Side-chain substitutions in a nanobody against a DUF7718 protein

The target was a DUF7718 domain-containing protein from the PVC group: MPEKTYSFWLDEKSYLVVEFRTVDGRVVSFVVRLMLIRDDVEKCVARYDTAHGCPHLDVVDQQGRLLEKKWLLGMSLAEALRFAINDFRLNYASYIKNFR

The binder began as this nanobody, numbered sequentially rather than by an antibody scheme: QVQLQESGGGSVQAGGSLRLSCVASGSNLNIEQMDWYRQAPGKQRELVAGIESDGSTVYGDFVKGRFTISRDNAKNTVYLQMDSLKPEDTAVYYCAAAIEIRRGVLSDYWGHGTQVTVSS

A model of the two together, with the target as the first chain:
Amino acid sequence: MPEKTYSFWLDEKSYLVVEFRTVDGRVVSFVVRLMLIRDDVEKCVARYDTAHGCPHLDVVDQQGRLLEKKWLLGMSLAEALRFAINDFRLNYASYIKNFR
Amino acid sequence: QVQLQESGGGSVQAGGSLRLSCVASGSNLNIEQMDWYRQAPGKQRELVAGIESDGSTVYGDFVKGRFTISRDNAKNTVYLQMDSLKPEDTAVYYCAAAIEIRRGVLSDYWGHGTQVTVSS
Repeated sequence: MPEKTYSFWLDEKSYLVVEFRTVDGRVVSFVVRLMLIRDDVEKCVARYDTAHGCPHLDVVDQQGRLLEKKWLLGMSLAEALRFAINDFRLNYASYIKNFR
Repeated sequence: QVQLQESGGGSVQAGGSLRLSCVASGSNLNIEQMDWYRQAPGKQRELVAGIESDGSTVYGDFVKGRFTISRDNAKNTVYLQMDSLKPEDTAVYYCAAAIEIRRGVLSDYWGHGTQVTVSS
């Protein structure tokens, strides 16, 4: 099963880690993590993933506690992956501002 | 240093057309994706259209076949043909590019935006 991963830098201290797997050209799973470098430490601020087969967003605090969980209903996995990347690309500053 | 420069914005009457261009300048660019976003007053920035290096395209739901994105890889240029313009298309339009800076690592670049104004 092909698995792909890449980093996508949004600014000097913020980047995505994108991991996805395809079968016959179709996305079957993914993880998109919003990462922040703060005081030379890399922290995950929020994550979209397909754990348990359903795409969802988890937003965490600085202790890793789950603050918010949102399900992406009505999307194919390919649509959800594109949505996740675009959401972070546009809104990462808001996620980081709220990262406590 | 990579720079994105938009052009082609302006004012037009409803039902009219505009063509936006965005050129990415820099040496040896490996541009994986080029996109148009827009931001209207009081609204969030939203995807208008995107095109990947293989020619694959995506459009925002509001486009409804009215806009066409294309790219010229030899010129590192993306175009947005906007037809059947409506007043609600009034916004600042931003060019963005995802450029591979080394294997497995992309970086995001944004232009400064160009104003599109559609009058009734």

All structures were predicted and all effects came from comparing the modelled interfaces, so nothing here was measured.

The first mutant carried L106F. In the starting design, which served as the template, CDR3 residue L106 lay against target Y6 and F8 and formed backbone hydrogen bonds with target S7 and W9. The mutant ranked far lower and was dropped. It could not be placed reliably on the target, so a rigid ring may have disturbed the strand pairing in this template.

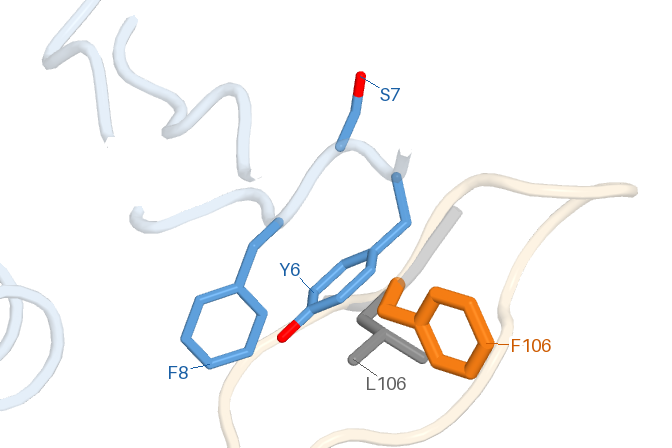
L106F beside target Y6, S7 and F8, with the old side chain gray, the new one orange and target residues blue. In every panel, a dashed line is a polar contact in that particular model; the discussion ignores those that don't recur across predictions.

L106W put tryptophan in place of the same leucine, next to target Y6 and F8. Computed binding went down sharply, and leucine stayed. No dependable binding mode emerged, possibly because the bulky indole was hard to fit beside the paired backbones.

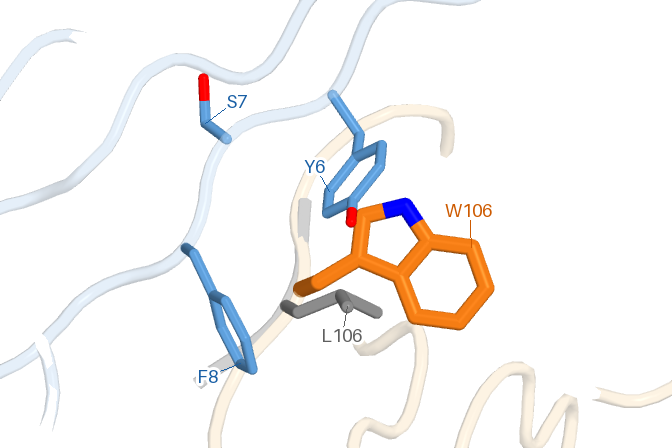
L106W with target Y6, S7 and F8.

S107K changed the neighbouring CDR3 serine, which only grazed target F8 and W9. This mutant ranked higher and became the template. Lysine touched the same two residues just as lightly, so the contacts did not explain the gain.

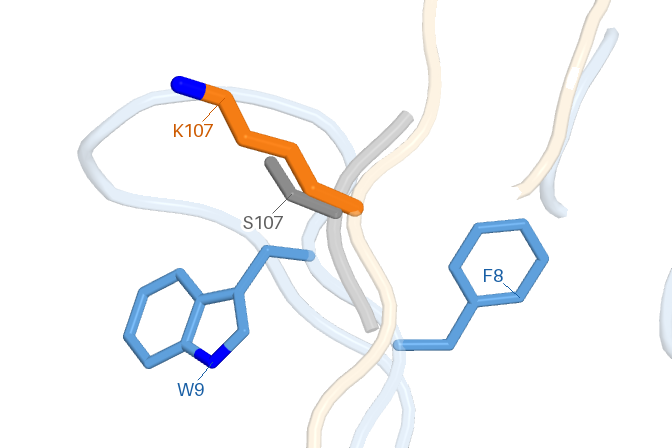
S107K near target F8 and W9.

In CDR2, V58Y replaced a valine that scarcely reached R82 on the target's helix. The substitution was predicted to boost binding and was carried forward. Tyrosine rested against R82, probably because its ring reached farther and offered the arginine a broad, flat surface.

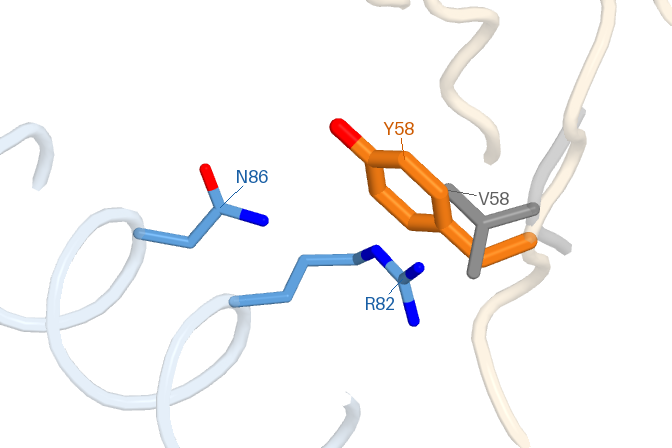
V58Y with target R82 and N86.

D35L/Y58Q altered both that tyrosine, which lay against target R82, and a CDR1 aspartate salt-bridged to target R89. The pair ranked far lower and was discarded. Glutamine still met R82, but leucine hardly touched R89. Binder Q33, Y37 and W110 gained contacts with R89, while binder D108 lost target L10. The missing salt bridge was a plausible cause, although neither substitution was tested alone.

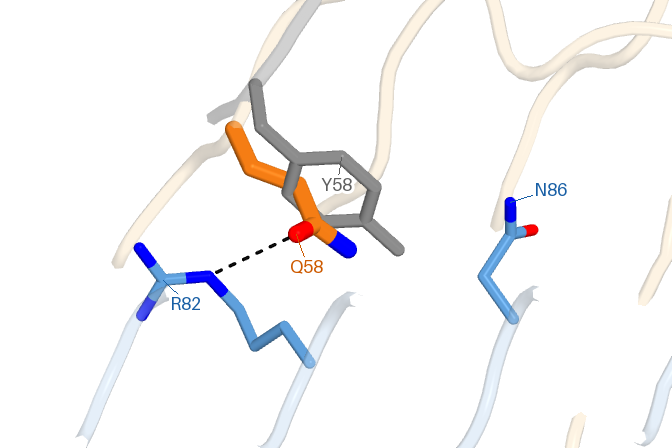
Y58Q with target R82 and N86.

Q33F/V105A changed two residues with only faint contacts, the CDR1 glutamine near target R89 and the CDR3 valine near target S7 and W9. Computed binding went up, and both substitutions entered the template. Phenylalanine settled against target F8, binder W110 gained contact with R89, and alanine remained as peripheral as valine. The new aromatic packing seemed the likelier contributor, but this mutant alone could not separate the two.

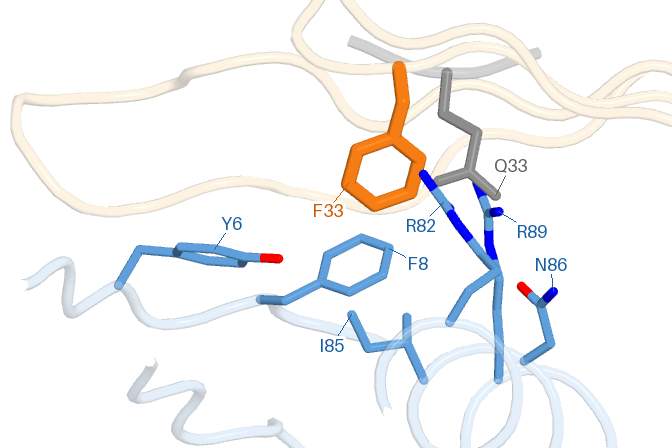
Q33F among target Y6, F8, R82, I85, N86 and R89.

L106F was then made in the updated template, where leucine still lay against target Y6 and F8. The ranking was essentially unchanged, and leucine was retained. Phenylalanine kept Y6 and the backbone bonds to target S7 and W9 but lost F8, while binder E32 gained a salt bridge with target K4. The substitutions adopted since the start may have let the interface absorb a ring it had not tolerated before.

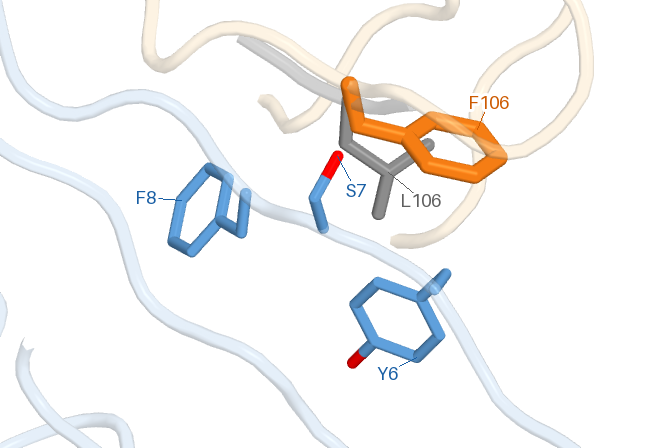
L106F with target Y6, S7 and F8.

F33N/Y58F exchanged the binder rings that contacted target F8 and R82, respectively. Together they were predicted to diminish binding greatly, and neither was kept. F58 still lay against R82, whereas N33 left F8 and merely brushed target R82 and R89. Binder D108 and W110 also lost their packing against R89. This pointed to the loss of the ring at position 33, though a role for the tyrosine hydroxyl could not be excluded.

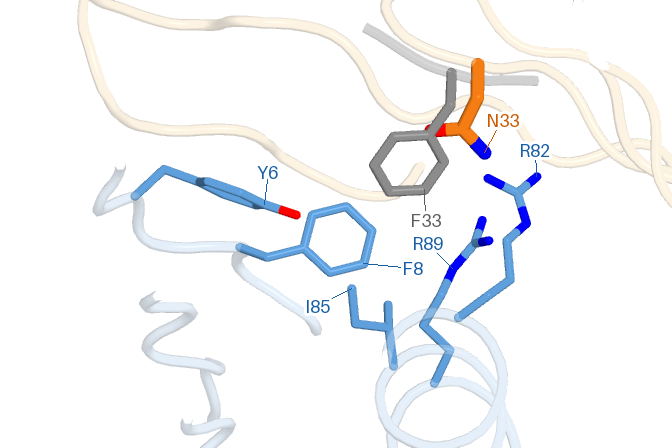
F33N among target Y6, F8, R82, I85 and R89.

F33R changed only the phenylalanine that met target F8. The mutant ranked lower and was set aside. Arginine gave up that contact and brought its positive charge close to target R89, suggesting that repulsion compounded the loss of packing.

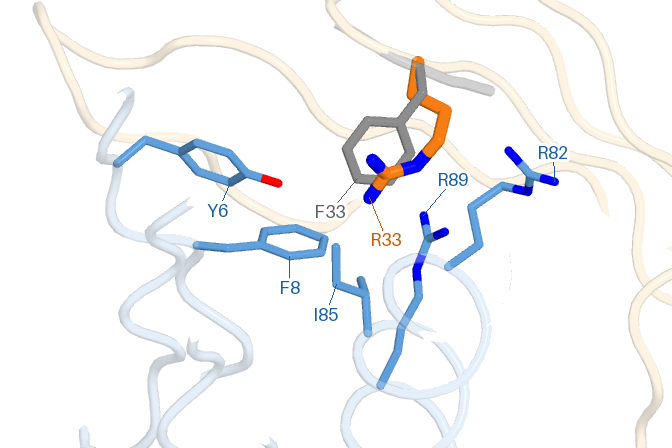
F33R among target Y6, F8, R82, I85 and R89.

G104N added a side chain to a CDR3 glycine whose backbone was hydrogen-bonded to target S7. Computed binding held about level, and the template kept glycine. Asparagine preserved the bond between the backbones and leaned against target Y6, but a further hydrogen bond to S7 disappeared. The gain and loss may have offset each other.

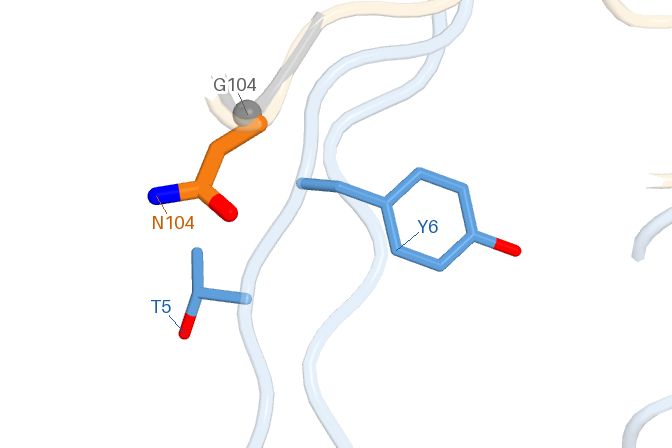
G104N beside target T5 and Y6.

F33Y/L106Y placed tyrosine at two binder positions that contacted target F8, with L106 also touching target Y6 and pairing with the strand. The mutant ranked far below the template and was not adopted. Its position on the target was too uncertain to assign contacts. Two hydroxyl-bearing rings may have crowded this largely nonpolar patch, but their separate effects were unknown.

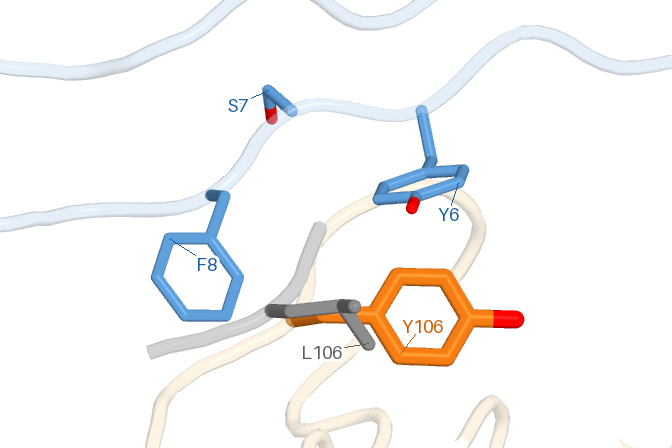
L106Y with target Y6, S7 and F8.

Y58E/G104F replaced the tyrosine against target R82 and the glycine bonded to target S7. Computed binding went down, leaving the template as it was. Glutamate maintained contact with R82 and added a salt bridge to it, while phenylalanine met target Y6 and kept only the backbone-to-backbone bond with S7. Binder K107 gained packing against target W9, and binder W110 lost target R89. The new contacts apparently did not repay what was lost, though the cost could not be assigned to either substitution.

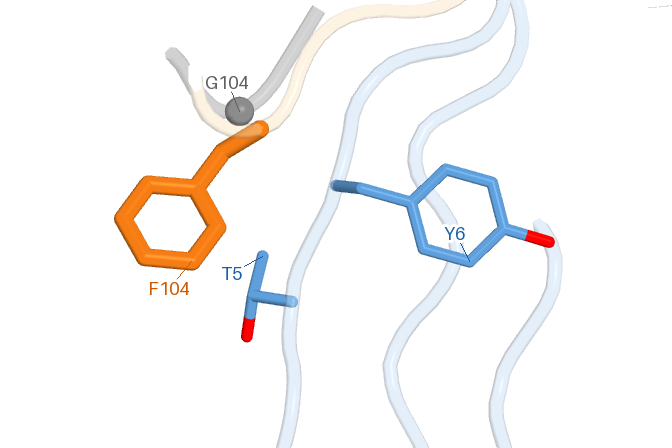
G104F beside target T5 and Y6.

Y58T, made alone, exchanged the ring lying against target R82 for a small polar side chain. It was predicted to diminish binding, so tyrosine remained. Like the original valine, threonine scarcely reached R82, supporting the inference that short, branched residues could not span the gap.

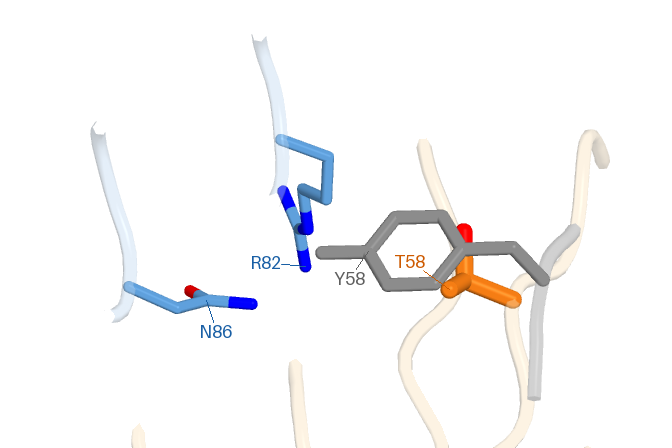
Y58T with target R82 and N86.

A105V restored the starting residue where alanine lightly touched target S7 and W9. The two designs ranked about equally, and alanine stayed. Valine made the same marginal contacts, although binder Y37 lost a hydrogen bond to target R89. This reversion suggested that Q33F had supplied most of the gain from Q33F/V105A.

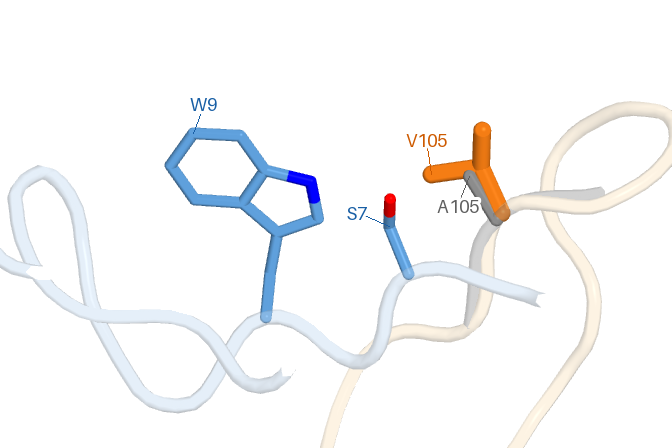
A105V near target S7 and W9.

E52D shortened a CDR2 glutamate that formed a salt bridge with target R82. There was little change in computed binding, and glutamate was kept. Aspartate preserved the bridge, and binder Y58 gained contact with target E79. Either acid seemed able to serve, perhaps because the arginine's flexible side chain could adjust.

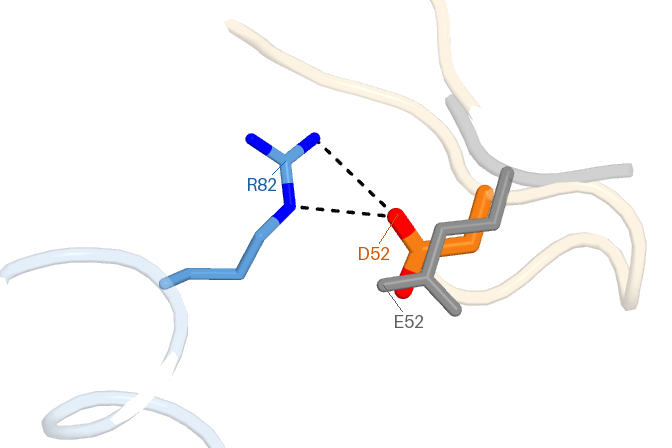
E52D beside target R82.

R102I/K107M made two basic CDR3 residues hydrophobic. The arginine had grazed target W9, and the lysine target F8 and W9. The mutant ranked lower and was dropped. Methionine lay more closely against W9, while isoleucine found no consistent partner. The contacts did not readily explain the decline, which might have reflected the loss of either positive charge.

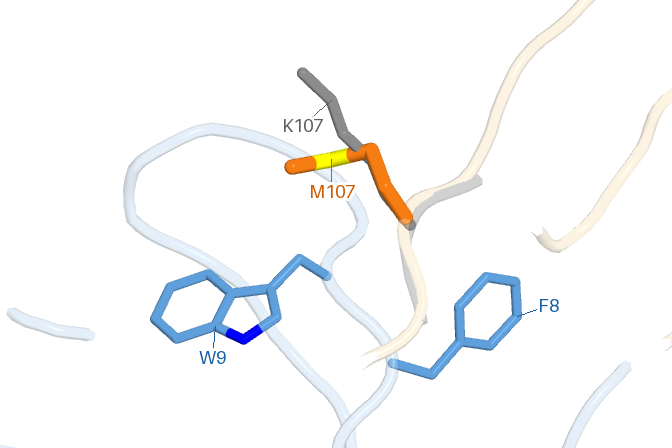
K107M near target F8 and W9.

D35E/R102Y lengthened the aspartate salt-bridged to target R89 and replaced the arginine that brushed target W9. Computed binding fell steeply, and neither substitution was carried forward. The complex could not be modelled with confidence. The bridge may have required the shorter acid, but both mutants altered at position 102 had also declined, so the cause remained open.

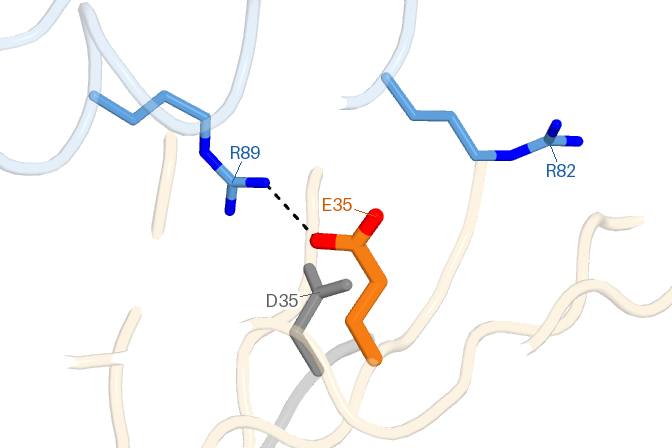
D35E with target R82 and R89.

F33D put a small acid in place of the ring against target F8. This mutant ranked lower, and phenylalanine stayed. Aspartate made no lasting contact with the target, despite the arginines nearby. Binder D108 and W110 lost packing against target R89, while binder K107 gained it against target W9. Since both charges had fared poorly, position 33 appeared to need a nonpolar surface.

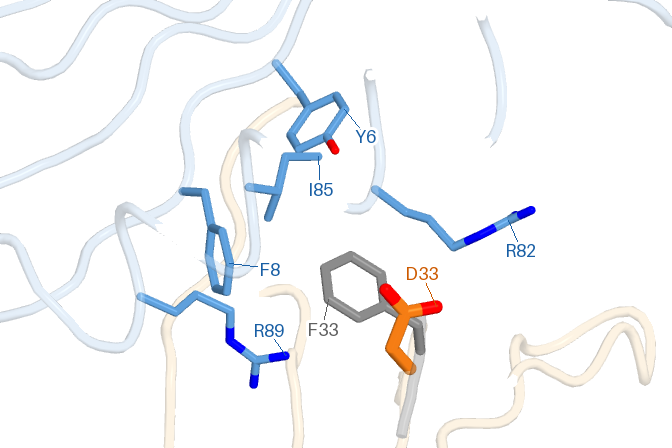
F33D among target Y6, F8, R82, I85 and R89.

K107V replaced the lysine that lightly touched target F8 and W9. The substitution was predicted to diminish binding severely and was rejected. No reliable arrangement of the complex was found, and lysine's sparse contacts did not account for so large an effect. Its charge or flexibility may have influenced the shape of CDR3.

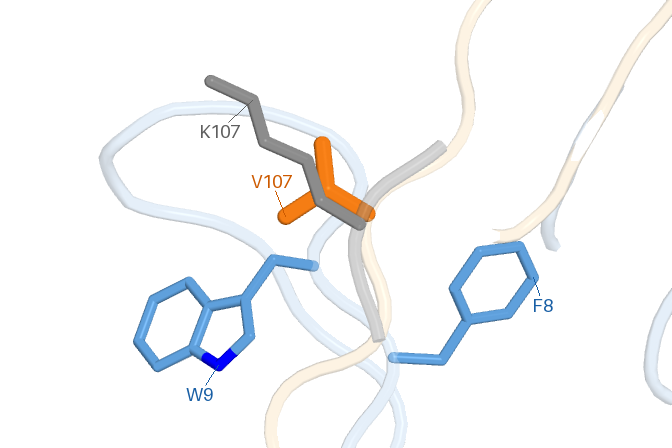
K107V laid onto the earlier design's pose, with target F8 and W9.

The best design overall carried Q33F/V58Y/V105A/S107K, ranked far higher than the start and had a confidently predicted interface: QVQLQESGGGSVQAGGSLRLSCVASGSNLNIEFMDWYRQAPGKQRELVAGIESDGSTYYGDFVKGRFTISRDNAKNTVYLQMDSLKPEDTAVYYCAAAIEIRRGALKDYWGHGTQVTVSS

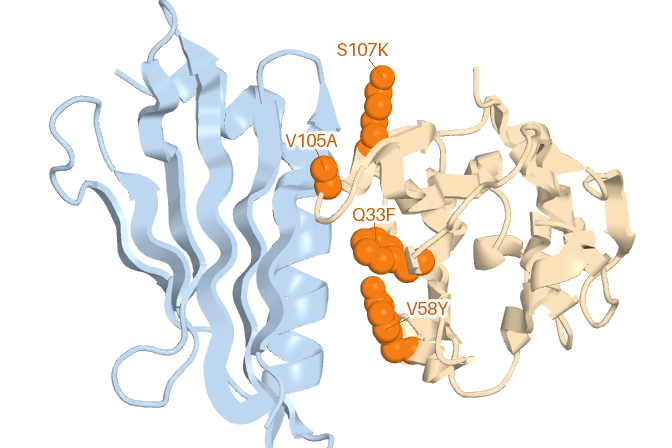
The whole final complex, with the target pale blue, the binder pale orange and side chains that differ from the start as orange spheres.

The predictions favored a binder that engaged both the target's strand and its helix. Along the strand, binder G104, L106 and D108 supplied backbone hydrogen bonds to target S7 and W9, while binder F33, A98, L106 and D108 gathered around target F8. Phenylalanine was the preferred residue at binder position 33, leucine the safest at 106, and lysine the best at 107, for reasons its contacts did not reveal.

On the helix, the favored arrangement gave each target arginine both acidic and aromatic partners. Target R82 was met by an acid at binder position 52 and tyrosine at 58. Target R89 was met by binder D35 and D108 and by framework Y37 and W110, which also joined binder R45 against target L90. Binder position 104 tolerated asparagine, and 105 accepted alanine or valine. The predictions argued against a charge at 33, short branched residues at 58, valine at 107 and large rings at 106, and, on the weaker evidence of double mutants, against replacing binder D35 or R102.